User: The target is a GIY-YIG nuclease family protein from a Bacteroidota bacterium.

Target sequence: MAFFVYILYSEKIDRYYIGYSENPMLRLNTRHNLGKVKATKNGIPYRMVKMKEFGSEVLAMTEEKRLKKMKSRVYLEKLIQGNW

Starting binder: EPIDYSSLSREELRRLVDRSDLEGLGRIGVLMLRQNSGTVITPRANRLLQDFWNLVRAKFVDRMSGADKRERREEFERQLTRAVRRASRRLDRQ

Reply: All structures and binding effects here are computed, not measured.

User: Is the variant with phenylalanine in place of the binder's Ile41 and lysine in place of Arg85 a gain or a loss?

Reply: Seemingly a large loss in predicted binding. Ile41, in a loop, rests on the target's Lys50 and Met51, and phenylalanine extends this to Met48 and Val49. Lys85, in helix 4, keeps the salt bridge to the target's Glu22. However, binder Gly38 and Thr39 lose hydrogen bonds, so the ring may unsettle the loop.

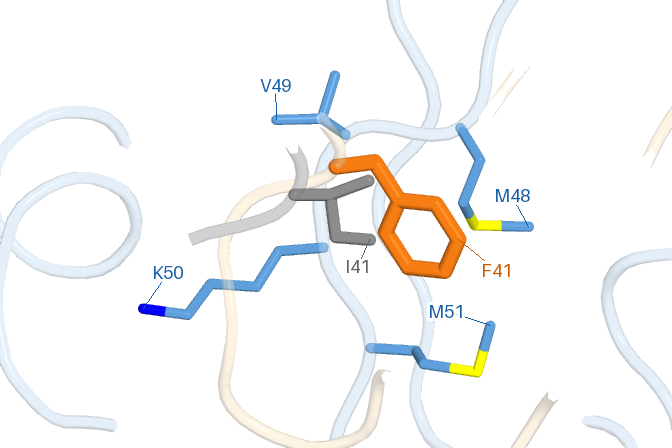
Phenylalanine replacing Ile41 near target Met48 to Met51, with the old side chain gray, the new one orange and target residues blue. Each close-up shows one of several predicted models, with close polar atoms joined by dashes; the discussion ignores those that don't recur across predictions.

User: Classify serine in place of Thr39 with aspartate in place of Ile41.

Reply: Predicted to be strongly affinity-reducing, with no reliable binding pose. In the incumbent, Thr39's backbone hydrogen-bonds to the target's Lys50, which serine could also do. Aspartate is the likelier culprit, putting a charge where isoleucine offers a greasy surface.

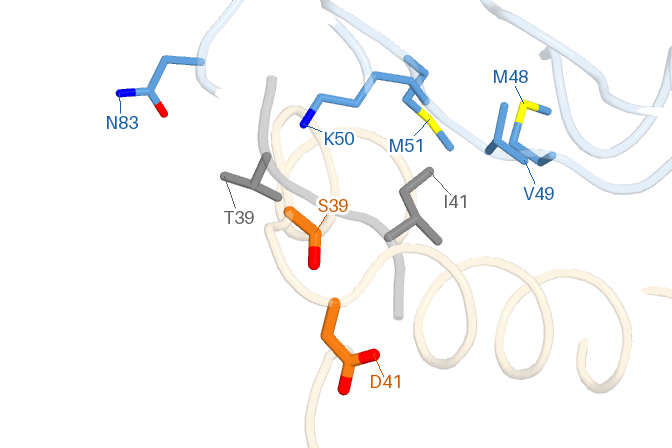
Aspartate replacing Ile41 and serine replacing Thr39, near target Met48 to Met51 and Asn83.

User: Summarise the consequence of tyrosine in place of Leu33 and threonine in place of Gly38.

Reply: Greatly reduced binding is predicted, and the placement is uncertain. Leu33, in helix 2, nestles against the target's Phe4, Pro24 and Met51, while Gly38 pairs backbones with its Met51 and Trp84. Either mutation could crowd this close fit.

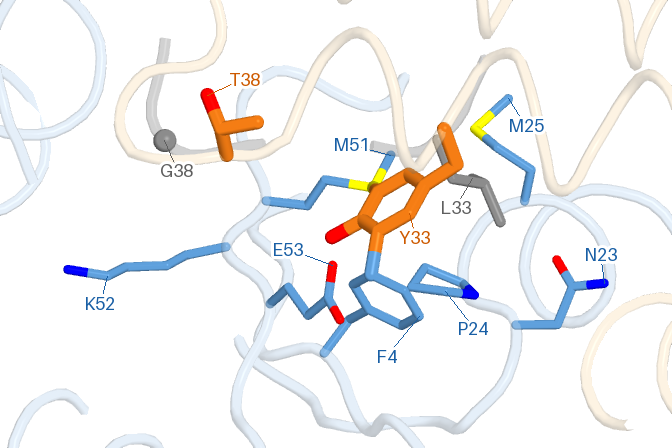
Tyrosine replacing Leu33 and threonine replacing Gly38, near target Phe4, Pro24 and Met51.

User: What verdict do you give aspartate in place of Thr39 with methionine in place of Ser88?

Reply: Unfavourable; predicted binding goes down. Met88, in helix 4, lies against the target's Met1 and Ala2, where serine only grazes Ala2. But Asp39 lacks threonine's backbone bond to the target's Lys50, and binder Gly38 and Gln50 also lose hydrogen bonds, which may outweigh the added packing.

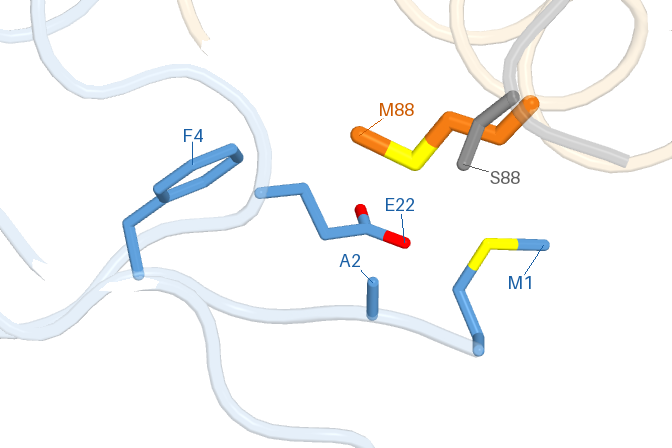
Methionine replacing Ser88, near target Met1, Ala2, Phe4 and Glu22.

User: How does glutamine in place of Ser37 with arginine in place of Trp53 compare with the incumbent?

Reply: It falls far short in the prediction, yielding no dependable complex. Ser37 hydrogen-bonds to the backbone of the target's Glu53, a role glutamine may be too long for. Arginine, meanwhile, removes the helix 3 ring that covers the target's Asn23 and Met25.

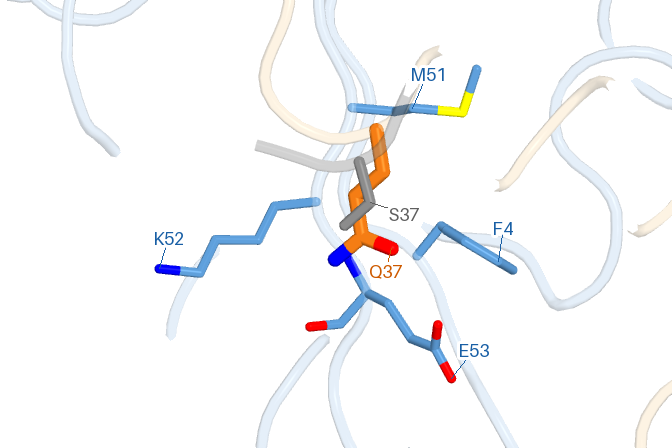
Glutamine replacing Ser37, near target Phe4 and Met51 to Glu53.

User: Will arginine in place of Leu49 and lysine in place of Arg73 let the binder engage more strongly?

Reply: No, much less strongly by prediction, and without a trustworthy pose. Arg73, in helix 4, only brushes the target's Leu34. Suspicion falls on position 49 in helix 3, where a charge replaces leucine's hydrophobic contact with the target's Met25.

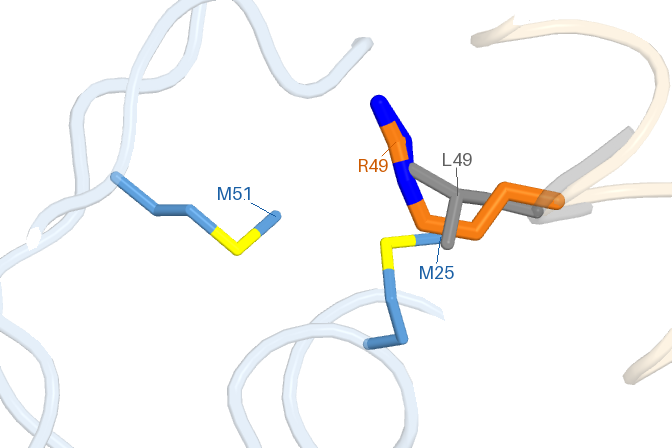
Arginine replacing Leu49, laid onto the incumbent's pose near target Met25 and Met51.

User: Is proline in place of Val40 with phenylalanine in place of Trp53 a gain or a loss?

Reply: Seemingly a gain in predicted binding, so this variant becomes the incumbent. Pro40 sits against the target's Gly82, which valine merely skims, and may stiffen the loop. Phe53 trades the target's Asn23 and Met25 for Leu26, Asn29 and Thr30 along a helix. Binder Gly38 also adds a hydrogen bond to the target's Lys50. Either mutation could be responsible.

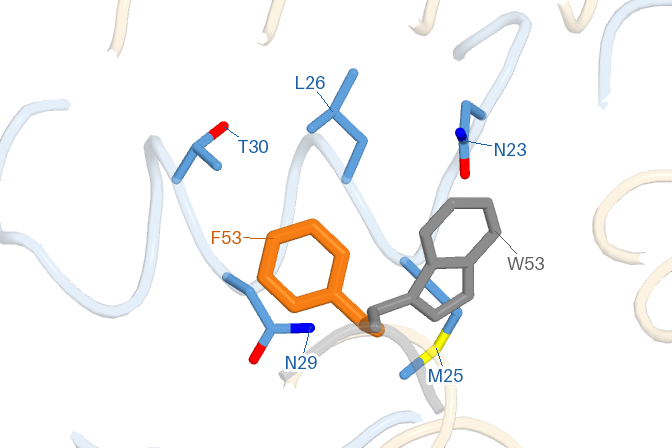
Phenylalanine replacing Trp53, near target Asn23, Met25, Leu26, Asn29 and Thr30.

User: Classify glutamate in place of Asp18 with tryptophan in place of Phe53.

Reply: Affinity-reducing in the prediction. Tryptophan returns to the target's Asn23 and Met25, giving up Leu26, Asn29 and Thr30. Position 18, in helix 1, makes no lasting target contact either way, which suggests that the smaller ring is what matters.

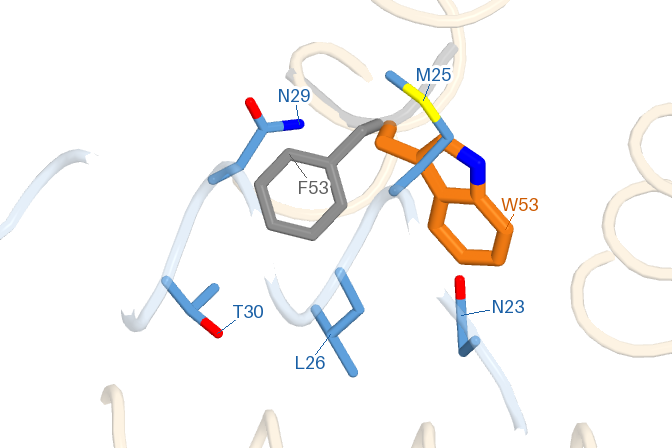
Tryptophan replacing Phe53, near target Asn23, Met25, Leu26, Asn29 and Thr30.

User: Summarise the effect of lysine in place of Arg34 and tryptophan in place of Ser88.

Reply: Sharply reduced predicted binding, with no convincing pose. Arg34, in helix 2, forms a salt bridge with the target's Glu53. Lysine keeps the charge but may bridge less well, and tryptophan may be too bulky beside the target's Ala2.

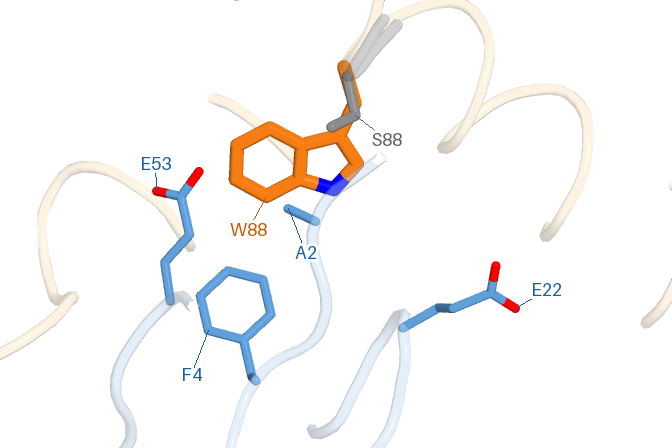
Tryptophan replacing Ser88, near target Ala2, Phe4, Glu22 and Glu53.

User: What is the verdict on tyrosine in place of Arg34 with methionine in place of Arg57?

Reply: Unfavourable; computed binding drops. Tyr34 touches the target's Ala2, Phe4 and Glu53 but forfeits the salt bridge. Neither residue at 57, in helix 3, has a persistent contact here. The lost charge pair is a plausible cause, despite a new one between binder Glu74 and target Lys36.

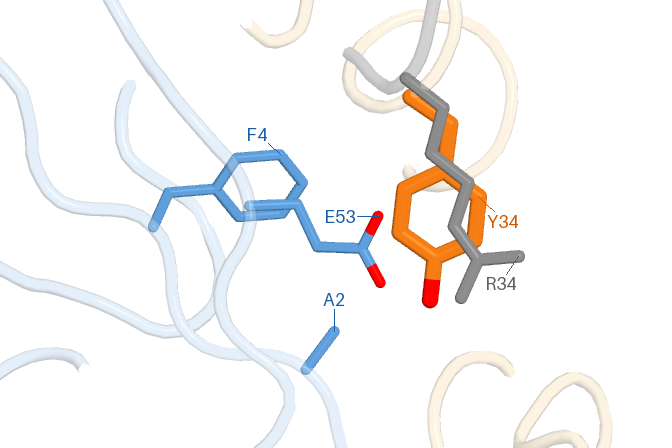
Tyrosine replacing Arg34, near target Ala2, Phe4 and Glu53.

User: How does tryptophan in place of Leu49 with isoleucine in place of Phe76 compare?

Reply: It falls well below the incumbent's predicted affinity. Trp49 reaches beyond the target's Met25 to Met48 and Met51, but binder Thr39 and Pro40 lose contacts, as though the ring displaces the loop. Ile76, in helix 4, also loses phenylalanine's faint touch on the target's Leu26.

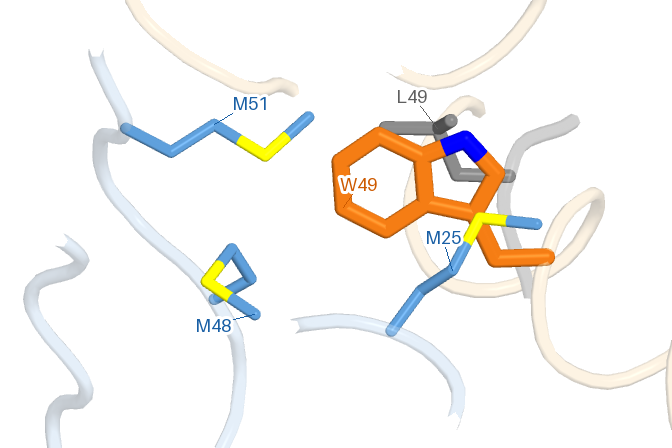
Tryptophan replacing Leu49, near target Met25, Met48 and Met51.

User: Will tryptophan in place of Phe53 and arginine in place of Glu77 strengthen binding?

Reply: No, it is predicted to weaken. This time tryptophan meets the same target residues as phenylalanine, so its contacts explain little. Arg77, in helix 4, touches the target's Leu26 but abandons glutamate's hydrogen bond to Thr30, which may contribute.

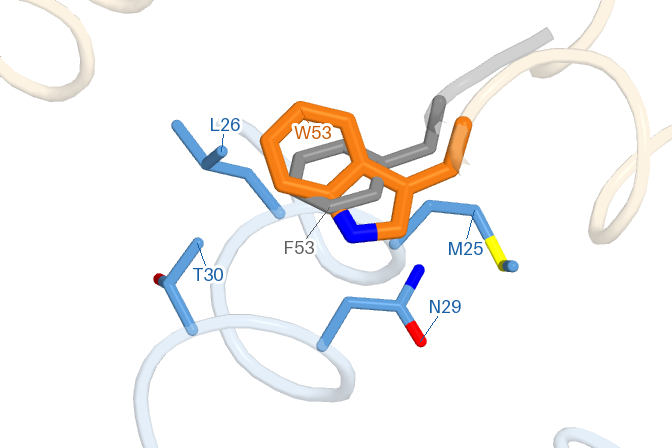
Tryptophan replacing Phe53, near target Met25, Leu26, Asn29 and Thr30.

User: Is lysine in place of Leu49 with glycine in place of Leu80 a gain or a loss?

Reply: Seemingly a heavy loss in modelled binding. Lys49 brings a charge against the target's nonpolar Met25 and Met51. Gly80 surrenders most of leucine's contact with the target's Leu26 and may loosen helix 4.

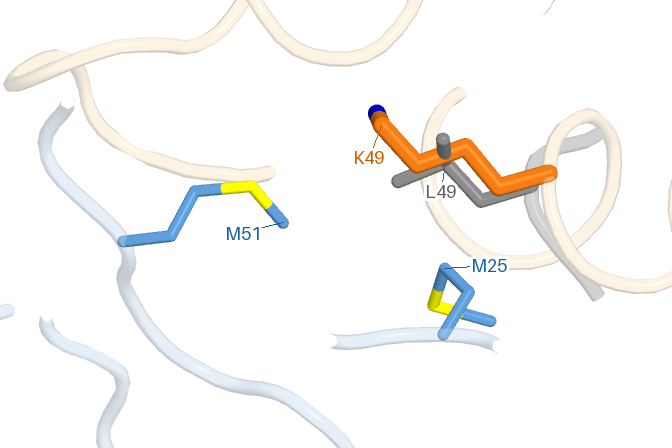
Lysine replacing Leu49, near target Met25 and Met51.

User: Classify aspartate in place of Thr39 with isoleucine in place of Asn46.

Reply: Neutral in the prediction, so the incumbent stays. Asp39 swaps a backbone bond to the target's Lys50 for a salt bridge with Lys52. Ile46, in helix 3, leans on the target's Met48 instead of hydrogen-bonding to its backbone. The pose shifts and binder Leu33 loses some packing, so gains and losses may cancel.

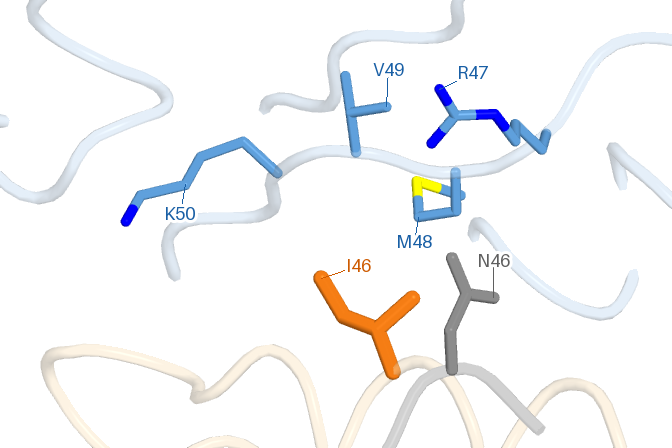
Isoleucine replacing Asn46, near target Arg47 to Lys50.

User: Summarise the result of glutamate in place of Gly38 and phenylalanine in place of Arg85.

Reply: Much reduced binding is expected, and no credible pose emerges. Gly38 hydrogen-bonds to the target's Lys50, Met51 and Trp84, probably too closely to admit a side chain. Phenylalanine also cannot keep the salt bridge to the target's Glu22.

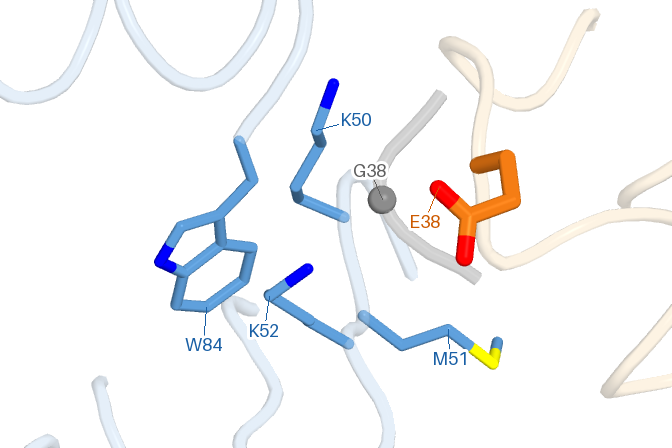
Glutamate replacing Gly38, laid onto the incumbent's pose near target Lys50 to Lys52 and Trp84.

User: Your verdict on asparagine in place of Gln50 with serine in place of Leu80?

Reply: Neutral; predicted binding is flat and the incumbent remains. The shorter side chains largely withdraw, Asn50 from the target's Met25 and Asn29, and Ser80 from its Leu26. Binder Asn54 picks up a hydrogen bond to Asn29, while Leu33 and Phe53 reach Met25, perhaps compensating.

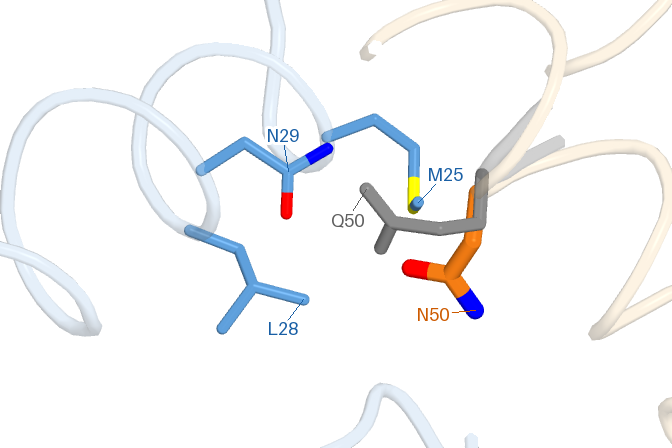
Asparagine replacing Gln50, near target Met25, Leu28 and Asn29.

User: How does aspartate in place of Arg70 with serine in place of Val84 compare?

Reply: It outperforms the incumbent in the prediction and takes over. Both sites lie in helix 4. Arg70 has no stable target contact, whereas aspartate forms a salt bridge with the target's Lys36. Ser84, like valine, hardly meets the target. Binder Asn54 also replaces Gln50 in bonding to the target's Asn29. The new charge pair is the likeliest reason, though neither mutation appears alone.

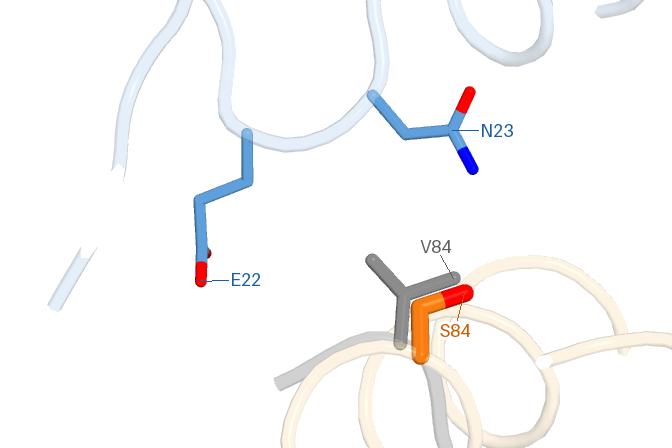
Serine replacing Val84, near target Glu22 and Asn23.

User: Which design is best overall?

Reply: That last variant, carrying Pro40, Phe53, Asp70 and Ser84. Its predicted binding is far better than the starting design's, and its interface is modelled with confidence.

Final binder: EPIDYSSLSREELRRLVDRSDLEGLGRIGVLMLRQNSGTPITPRANRLLQDFFNLVRAKFVDRMSGADKDERREEFERQLTRASRRASRRLDRQ

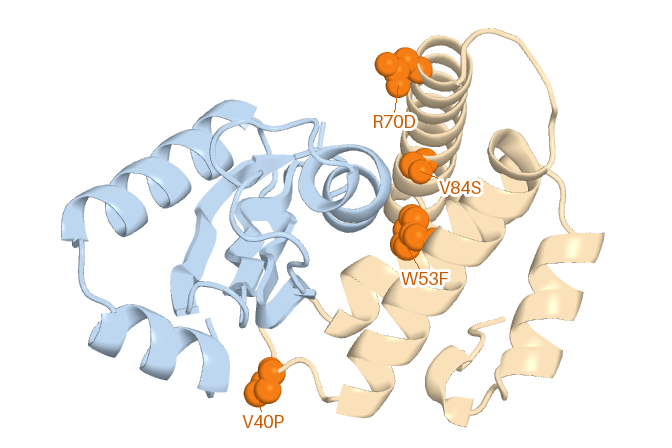
The final complex, with the target pale blue, the binder pale orange and the mutated side chains as orange spheres.

User: What does this target want from a binder?

Reply: The predictions favour a loop lying closely along the target's strand from Met48 to Glu53, with a small hydrogen-bonding serine at binder position 37, glycine at 38, proline at 40 and a medium hydrophobic side chain at 41. Leucines at 33 and 49 and phenylalanine rather than tryptophan at 53 cover the patch around the target's Met25.

Around that core, they favour complementary charges: binder Arg34 with target Glu53, Arg85 with Glu22, Asp70 with Lys36, and Glu77 with Arg31. Polar binder residues at 54 and 57 hydrogen-bond to the target's Asn29. Binder positions 50 and 80 can tolerate smaller polar residues together, and 39 and 46 also accept a joint change.

The predictions argue against any side chain at 38, large rings at 33, 41 or 49, charges at 41, 49 or 53, and giving up Arg34. Because the mutations come in pairs, these preferences are inferences.